# Changing a nanobody at the strand edge of an AbrB/MazE/SpoVT domain

The surface this nanobody covers combines an exposed β-strand edge, a neighboring hydrophobic patch and two lysines, with loops on either side. It belongs to an AbrB/MazE/SpoVT family DNA-binding domain-containing protein from Oceanobacillus. Every structure and binding effect described here is computed, and none has been measured.

Target sequence: MKCETITLPNKRDQLTNTGIICKLNKRMTITIPKKIRKRLSLMAGDEVAISMIAKSNELIIRKVIEDTLDNKMIINEKGAIRIPIELRRFLSLENGDLFLLNLKDHGPFISLKKLSK

Starting nanobody: QVQLVESGGGVVQTGDSLMLSCTVSGHIPSSNYVGWFRQTPRKQREFVAAIKWSDGSTIYGNSVKGRFTVSRDNAKNMVYLRMNSLKPEDTAVYFCAVDLPQEDGDDTTIEFAYWGQGTQVTVSS

Backbone model:
């Protein structure tokens, strides 16, 4: 087993800025833009896992392809994902909150970093 | 055919201030944002700040909140980035950007799609 593939943060932790900012709506959903869903092969009805990095106020969203204990949510017909209540409480999310959308270069990860007002 | 030209970059010392300007040629719809991003050769482009053209509301990246201020002058079609308390890690090429026109009633995302050529800011220790 090569620890290198697990412990090479430069390649696995590098994020690609997409130039996209997502807005949390009043139903506590965030819509993933179609171009991003196409890039990551995300379809309506797919399961995604959502986890949080508290230090950076960041949500990590990934397609479920393996067992996980993370919160799992379903992408709806408009490409939107409801944010689990535990994460909404922790981040004190409100209607209109903004998130910077980044992608990881080599993984099917979406990073949503909450932006300051 | 929006065109963006950044200016005001240069070499400064740690702790200095610098103001960047972005001249936007063409009409900027009132619902649009004008934003600033920065890029180093090794790292991906990072969001810095944005301002909504109509009401002046602002968004800041966490690494610059409290140090940088974005503002606009609608009459001159210009957006500014005042950078205070500069650090070596602020060294980058700074790009101005404008988002795509929003479809009627669709405000779920802001997608920056029109980019300037960039202006270099170098902060010496």
């Amino acid at each position: 087993m090569k620890c290198e593939t697990i412990t090479l943060p430069n390649k696995r932790d590098q994020l690609t800025n997409t130039g996209i900012i997502c807005k949390l709506n009043k139903r506590m959903t965030i819509t993933i833009p179609k171009k991003i869903r196409k890039r990551l092969s995300l379809m309506a009805g797919d399961e995604v896992a959502i986890s949080m990095i508290a230090k950076s106020n960041e949500l990590i969203i990934r397609k479920v392809i393996e067992d996980t204990l993370d919160n799992k949510m379903i992408i709806n017909e408009k490409g939107a994902i409801r944010i689990p209540i535990e994460l909404r409480r922790f981040l004190s999310l409100e209607n209109g909150d903004l998130f910077l959308l980044n992608l990881k270069d080599h993984g099917p990860f979406i990073s949503l970093k909450k932006l300051s007002k | 055919q929006v065109q963006l030209v950044e200016s005001g970059g240069g070499v400064v010392q740690t702790g200095d201030s610098l103001m960047l300007s972005c001249t936007v040629s063409g009409h900027i719809p009132s619902s649009n944002y004008v934003g600033w991003f920065r890029q180093t050769p090794r790292k991906q482009r990072e969001f810095v700040a944005a301002i909504k053209w109509s009401d002046g509301s602002t968004i800041y990246g966490n690494s610059v909140k409290g140090r940088f201020t974005v503002s606009r002058d609608n009459a001159k079609n210009m957006v500014y980035l005042r950078m205070n308390s500069l650090k070596p890690e602020d060294t980058a090429v700074y790009f101005c950007a404008v988002d795509l026109p929003q479809e009627d009633g669709d405000d779920t995302t802001i997608e920056f799609a029109y980019w300037g050529q960039g202006t270099q800011v170098t902060v010496s220790s």

Numbering runs sequentially along each chain, without an antibody scheme. In the starting model, CDR3 residues 107–112 run alongside target residues 19–23, while the binder's Phe47 and Ile59 cover the hydrophobic patch. A script picks the changes, and each variant is built on and compared with the best design so far, called the incumbent.

## D107E/F112Y

The binder's Asp107 forms a salt bridge with target Lys23, and its Phe112 makes a backbone hydrogen bond with target Gly19. The predicted effect of D107E/F112Y on binding is unfavorable. The variant has no reliable docked position, so neither the longer acid nor the added hydroxyl can be singled out.

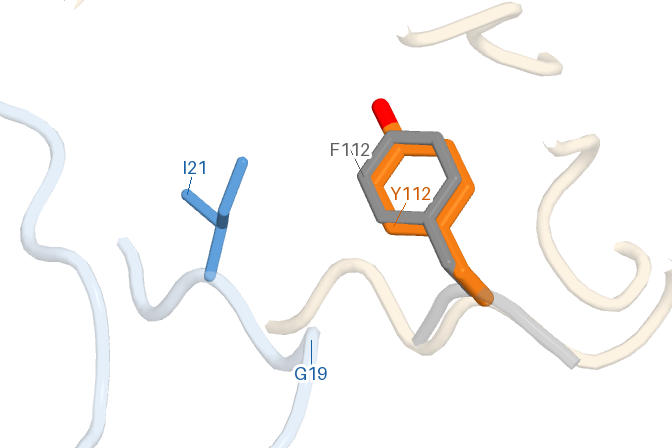
F112Y near target Gly19 and Ile21, with the old side chain gray, the new one orange and target residues blue. Each close-up shows one of several predicted models, with close polar atoms joined by dashes; a bond that most other predictions lack is treated as absent in the text.

## D107T/I110P

Alongside the Asp107 change, this variant replaces binder Ile110, which packs against target Ile21 and pairs with its backbone. Predicted affinity after D107T/I110P stands below the incumbent's. The binder shifts, Thr107 only grazes the target around Pro33, and Pro110 makes no lasting contact. Threonine lacks the charge for a salt bridge and proline lacks a backbone NH, so both plausibly loosen the loop.

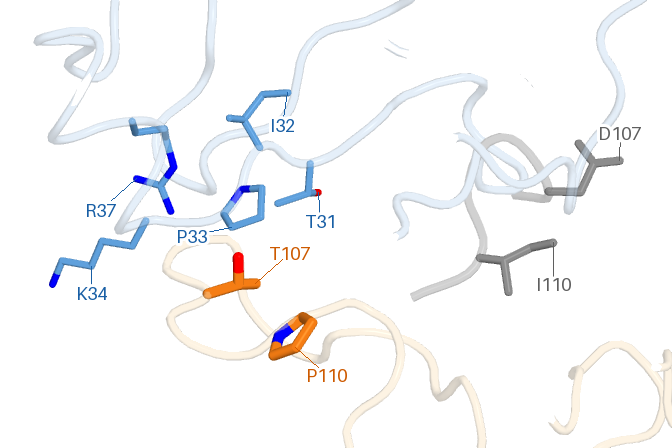
D107T/I110P with target residues Thr31 to Lys34 and Arg37, the old binder superposed on the new pose.

## D107N/I110L

The binder residues facing target Lys23 and Ile21 now get close chemical relatives. The model suggests that D107N/I110L leaves affinity lower than before. No trustworthy pose emerges. Losing the charge could be responsible, as could moving the side-chain branch at 110.

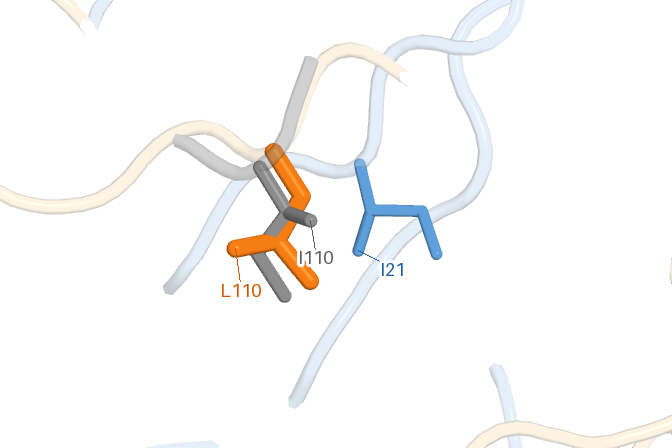
I110L beside target Ile21.

## I110L/F112D

Binder Ile110 and Phe112 pair with the backbone of target Ile21 and Gly19, respectively. Should I110L/F112D be adopted, the target is expected to be held far more weakly. The model cannot place this binder with confidence. An acid in place of an aromatic ring may be costly so near Ile21, though its effect is not separated from the leucine's.

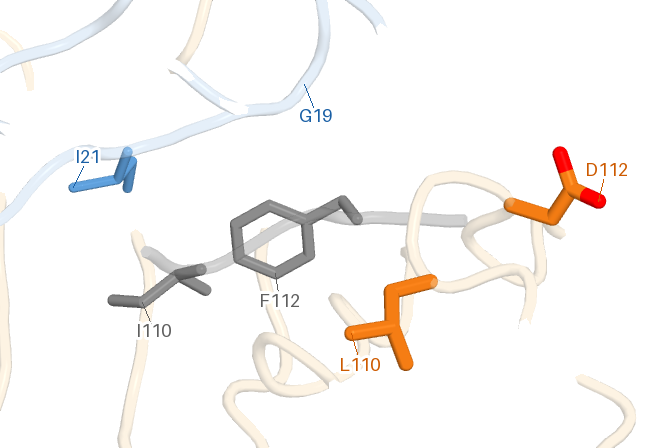
I110L/F112D overlaid on the earlier pose, with target Gly19 and Ile21.

## L100E/P101N

The binder's Leu100 and Pro101, early in CDR3, have no steady contact with the target. The predicted effect of L100E/P101N on binding is roughly null. The new residues also stay clear, although binder Glu111 stops packing against target Lys35. Distance from the interface probably explains the tolerance, and the starting design remains the incumbent.

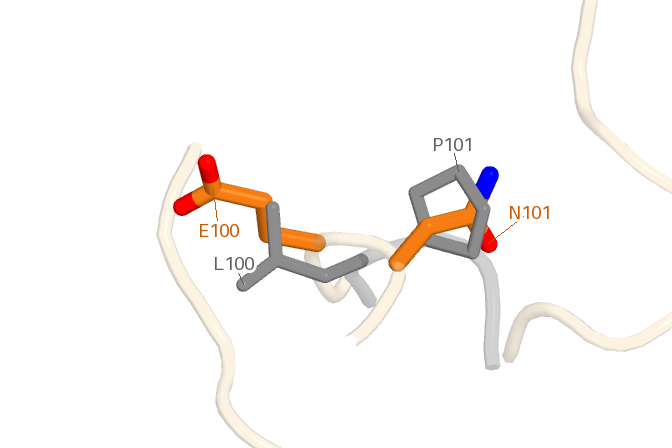
L100E/P101N, with no target residue close enough to draw.

## I59L/I110Q

Binder Ile59, in CDR2, rests on target Leu98 and Leu115, while Ile110 rests on target Ile21. Computed affinity after I59L/I110Q stands far below the incumbent's. There is no dependable pose to inspect. A polar glutamine against Ile21 is a reasonable suspect, but the leucine may contribute too.

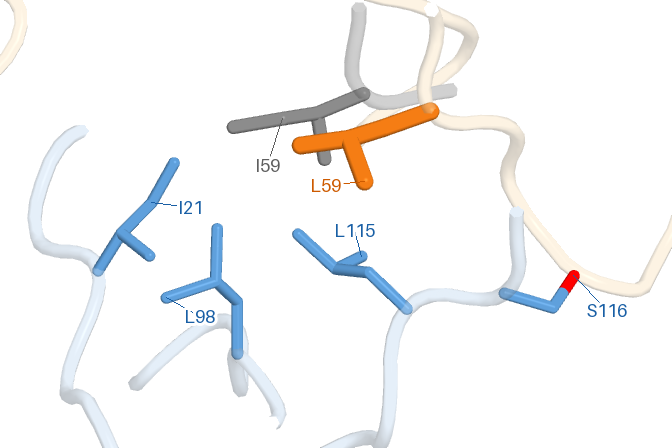
I59L among target Ile21, Leu98, Leu115 and Ser116.

## I59T/E111D

Binder Ile59 covers the two target leucines, and Glu111 packs against target Ile20 and Lys35, forming a salt bridge with the latter. The model suggests that I59T/E111D leaves affinity much higher than before, making this the new incumbent.

Thr59 keeps both leucine contacts and adds a hydrogen bond to the backbone of target Ser116. Asp111 keeps Ile20 and the salt bridge. Binder Gln44 and Arg45 gain contacts with target Asn17, and binder Tyr60 reaches target Lys117, although Phe112 loses its backbone bond. The shorter side chains may let the whole face seat better, but the credit belongs to the pair.

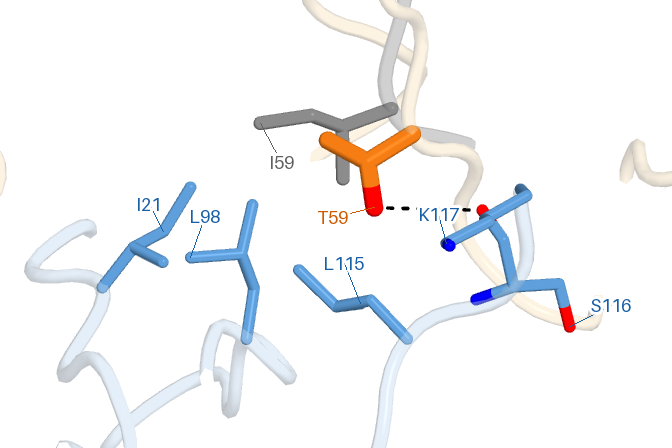
I59T with target Ile21, Leu98 and Leu115 to Lys117.

## I110V/F112I

In the new incumbent, binder Ile110 still pairs with target Ile21, while Phe112 only brushes Gly19 and Ile21. Should I110V/F112I be adopted, the modelled hold on the target becomes far weaker. No convincing pose is found. Both replacements are hydrophobic but smaller, so they may leave space unfilled.

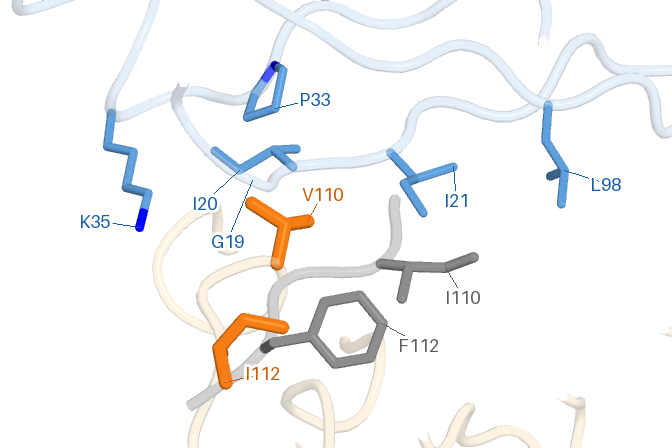
I110V/F112I overlaid on the earlier pose, with target residues including Gly19, Ile20, Ile21 and Leu98.

## T108I/F112I

Binder Thr108 pairs with the backbone of target Lys23, and Phe112 lies lightly against Gly19 and Ile21. The predicted effect of T108I/F112I is strongly unfavorable. The binder's placement is again uncertain. F112I is shared with the previous variant, which hints that the ring matters without proving it.

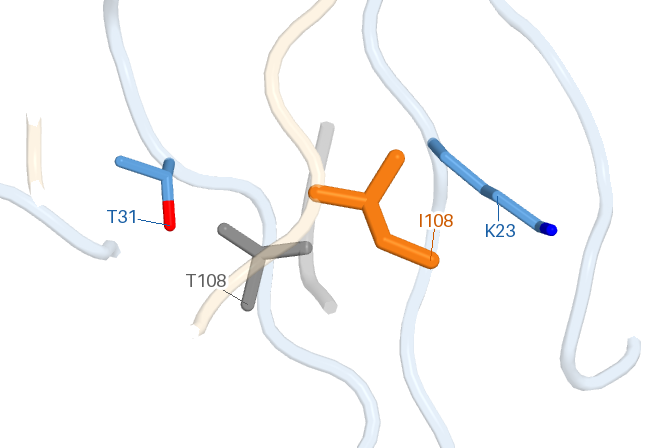
T108I near target Lys23 and Thr31.

## I110L/D111E

Binder Ile110 sits on target Ile21, and Asp111 touches Ile20 and forms the salt bridge to Lys35. Predicted affinity after I110L/D111E stands well below the incumbent's, and the pose is unresolved. Glutamate made that bridge in the starting design, so it is not inherently excluded. Side-chain shape at either position may matter.

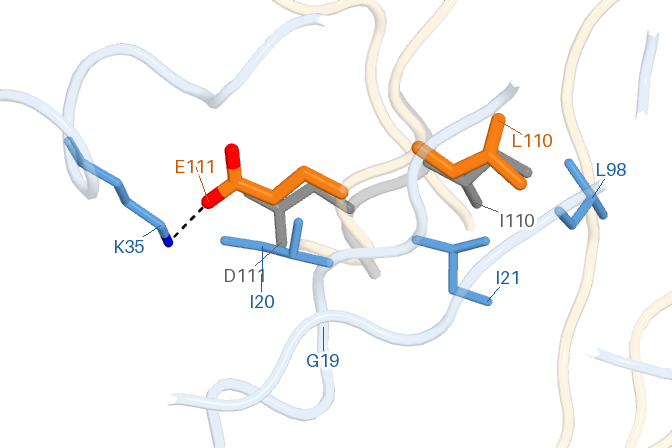
I110L/D111E with target Gly19 to Ile21, Lys35 and Leu98.

## V34I/T108L

Binder Val34, in CDR1, makes no regular target contact, whereas Thr108 bonds to the backbone of target Lys23. The model suggests that V34I/T108L leaves affinity much lower than before. Ile34 stays off the target, Leu108 keeps the backbone bond, and Phe112 regains its bond to target Gly19. Binder Gln44 loses its packing on target Thr16 and Asn17, but the contacts do not explain so large a drop.

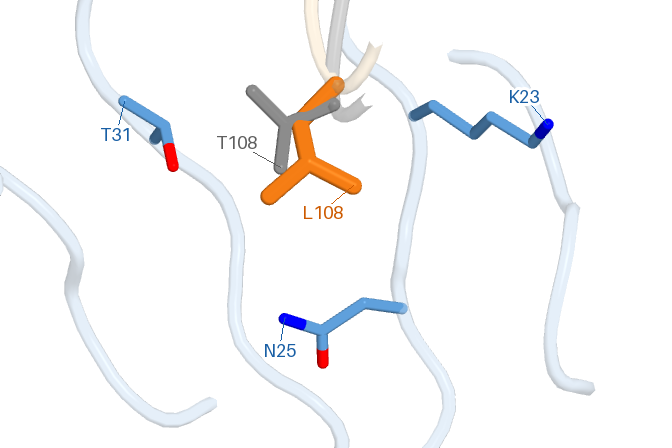
T108L near target Lys23, Asn25 and Thr31.

## T59S/D111W

Binder Thr59 touches target Leu98, Leu115 and Ser116, and Asp111 touches Ile20 and Lys35. Should T59S/D111W be adopted, the target is predicted to be held much more weakly. The model settles on no clear pose. Tryptophan cannot form the salt bridge, and serine offers the leucines less surface, so either could hurt.

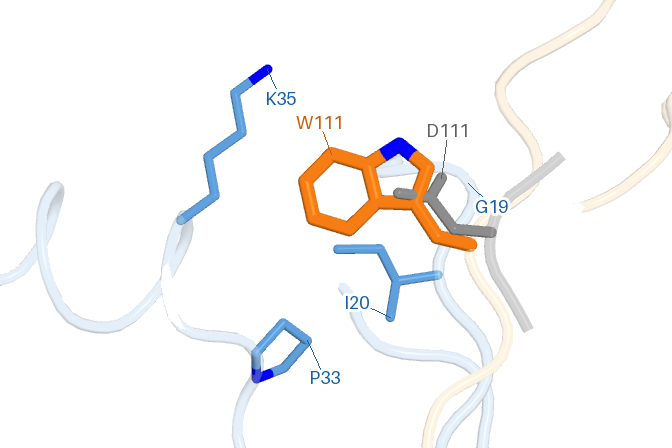
D111W with target Gly19, Ile20, Pro33 and Lys35.

## T59Y/T108W

Two binder threonines become aromatic: Thr59 by the target leucines and Ser116, and Thr108 opposite target Lys23. The computed effect of T59Y/T108W is strongly unfavorable.

Tyr59 keeps the leucines and reaches target Lys117 but loses the Ser116 bond. Trp108 keeps its backbone pairing and packs against target Lys23 and Asn25. The binder shifts, and its Gln44 loses hydrogen bonds to the backbone of target Leu15 and Asn17. The rings seem to gain local contact at the expense of overall fit.

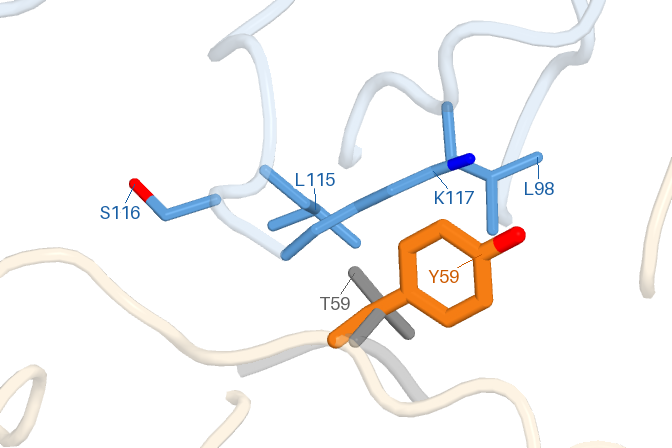
T59Y with target Leu98 and Leu115 to Lys117.

## Y33L/D111K

Binder Tyr33 has no steady target contact in this incumbent, and Asp111 pairs with target Lys35. Modelled affinity after Y33L/D111K stands far below the incumbent's. No credible pose results. Repulsion between the new lysine and Lys35 is a likely cause, though Y33L is not tested alone.

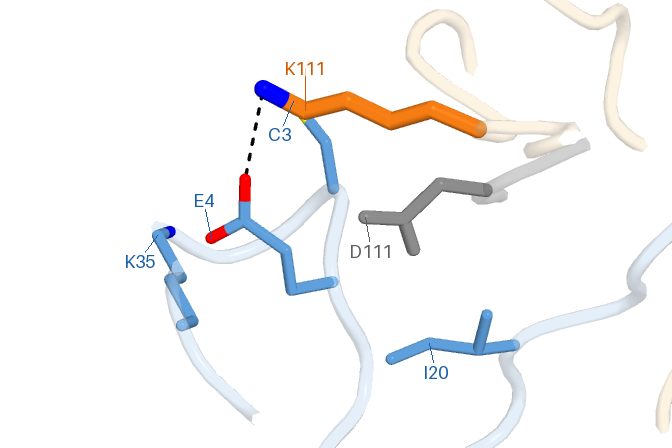
D111K with target Cys3, Glu4, Ile20 and Lys35.

## T59N/F112W

Binder Thr59 packs on the target leucines and bonds to Ser116, while Phe112 skims target Gly19 and Ile21. The model suggests that T59N/F112W leaves affinity higher than before, so it becomes the incumbent.

Asn59 keeps the leucine contacts without the Ser116 bond, which suggests that bond is dispensable. Trp112 hydrogen-bonds to the backbone of target Gly19. Its indole offers an NH donor that phenylalanine lacks, a plausible advantage, although the two changes are not separated.

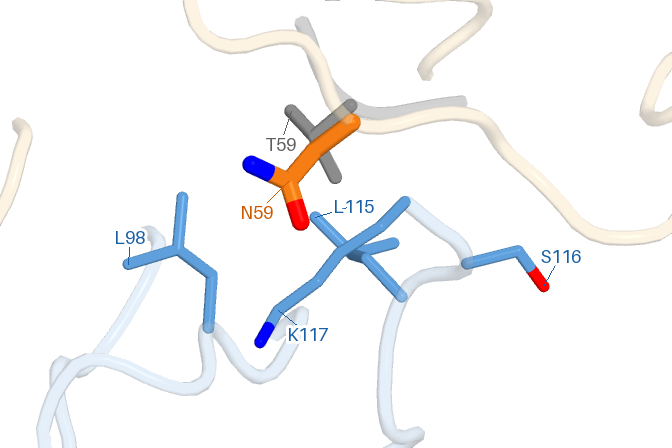
T59N with target Leu98 and Leu115 to Lys117.

## N59F/I110W

Binder Asn59 lies against target Leu98 and Leu115, and Ile110 against target Ile21. Should N59F/I110W be adopted, the predicted grip on the target is far weaker. The binder cannot be docked reliably. Two large rings may overcrowd the patch despite matching its hydrophobic character.

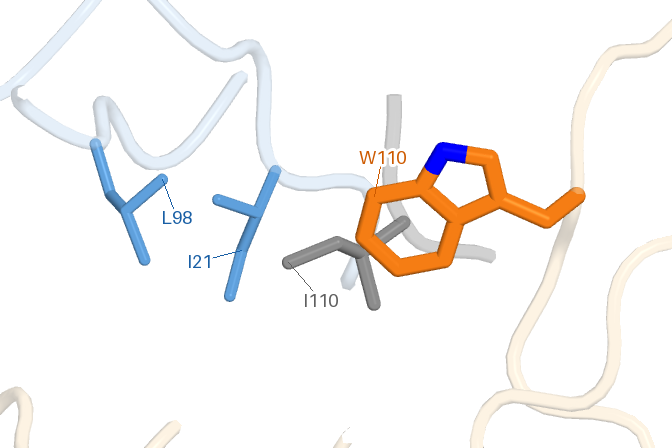
N59F/I110W overlaid on the earlier pose, showing Trp110 near target Ile21 and Leu98.

## T108I/T109L

Binder Thr108 pairs with target Lys23 and here also touches Thr31, while Thr109 packs against target Cys22 and Pro33. The predicted effect of T108I/T109L is strongly unfavorable. Leu109 keeps both neighbors, but Ile108 loses steady contact and the salt bridge from binder Asp107 to Lys23 disappears. This end of the loop appears to lift away.

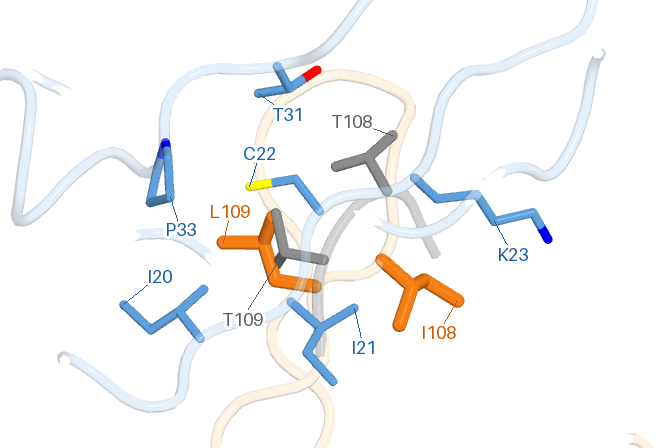
T108I/T109L with target Ile20 to Lys23, Thr31 and Pro33.

## I110L/D111V

Binder Ile110 pairs with target Ile21, and Asp111 engages Ile20 and Lys35. Computed affinity after I110L/D111V stands far below the incumbent's.

Leu110 keeps the Ile21 contacts and adds target Leu98, so leucine can fit here. Val111 has no steady contact, and binder Gln44 and Arg45 lose contacts with the target's Leu15–Asn17 loop. New contacts from binder Thr108 to target Asn25 and Thr31 evidently do not compensate. The missing salt bridge is a plausible cause, though all variants with Leu110 fare poorly.

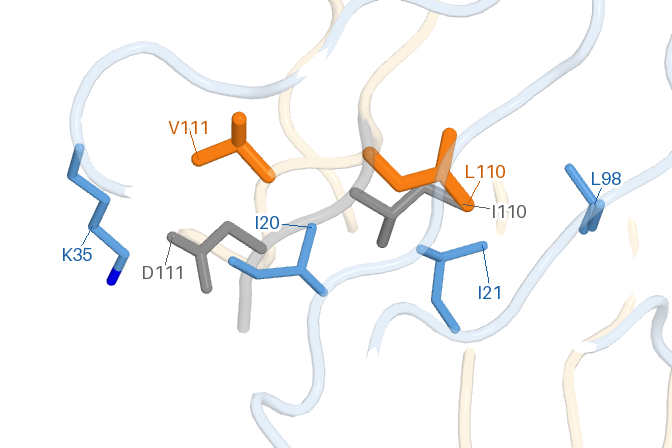
I110L/D111V with target Ile20, Ile21, Lys35 and Leu98.

## The resulting design

The best design overall is the T59N/F112W variant, which carries I59N/E111D/F112W relative to the start. Its predicted binding is far better than the starting design's, and its interface is modelled with confidence.

Final nanobody: QVQLVESGGGVVQTGDSLMLSCTVSGHIPSSNYVGWFRQTPRKQREFVAAIKWSDGSTNYGNSVKGRFTVSRDNAKNMVYLRMNSLKPEDTAVYFCAVDLPQEDGDDTTIDWAYWGQGTQVTVSS

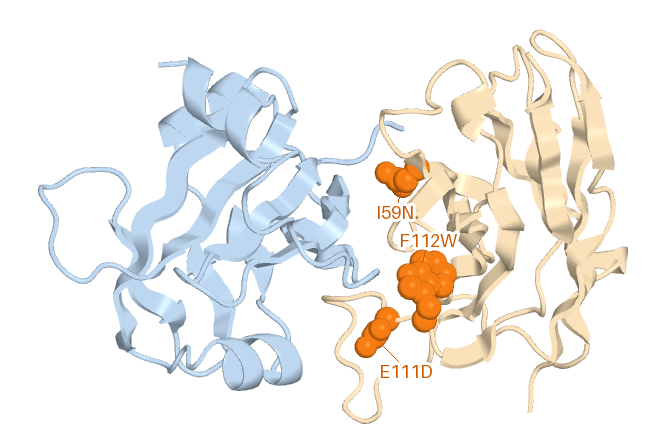
The whole final complex, with the target pale blue, the binder pale orange and side chains that differ from the start as orange spheres.

## What this target wants

The predictions favor a CDR3 that pairs with the target's strand edge, binder Thr108 opposite Lys23 and Ile110 opposite Ile21, with Thr109 resting on Cys22 and Pro33. They favor an aspartate at binder 107 for target Lys23 and another at 111 for Lys35. A large aromatic suits binder 112, with tryptophan bonding to target Gly19 in the best design.

At binder 59, compact polar threonine or asparagine is favored over the target's Leu98 and Leu115. The framework also contributes, though its positions are untested: Phe47 covers target Ile21, Leu100 and Leu115, Gln44 and Arg45 hold the Leu15–Asn17 loop, and Tyr60, Asn62 and Lys65 meet the target's C-terminus.

The predictions argue against removing either acid, placing large rings at 59, making 108 hydrophobic or replacing Ile110, even conservatively. Binder positions 100 and 101 appear tolerant. Because every variant carries two changes, these preferences are inferences from pairs.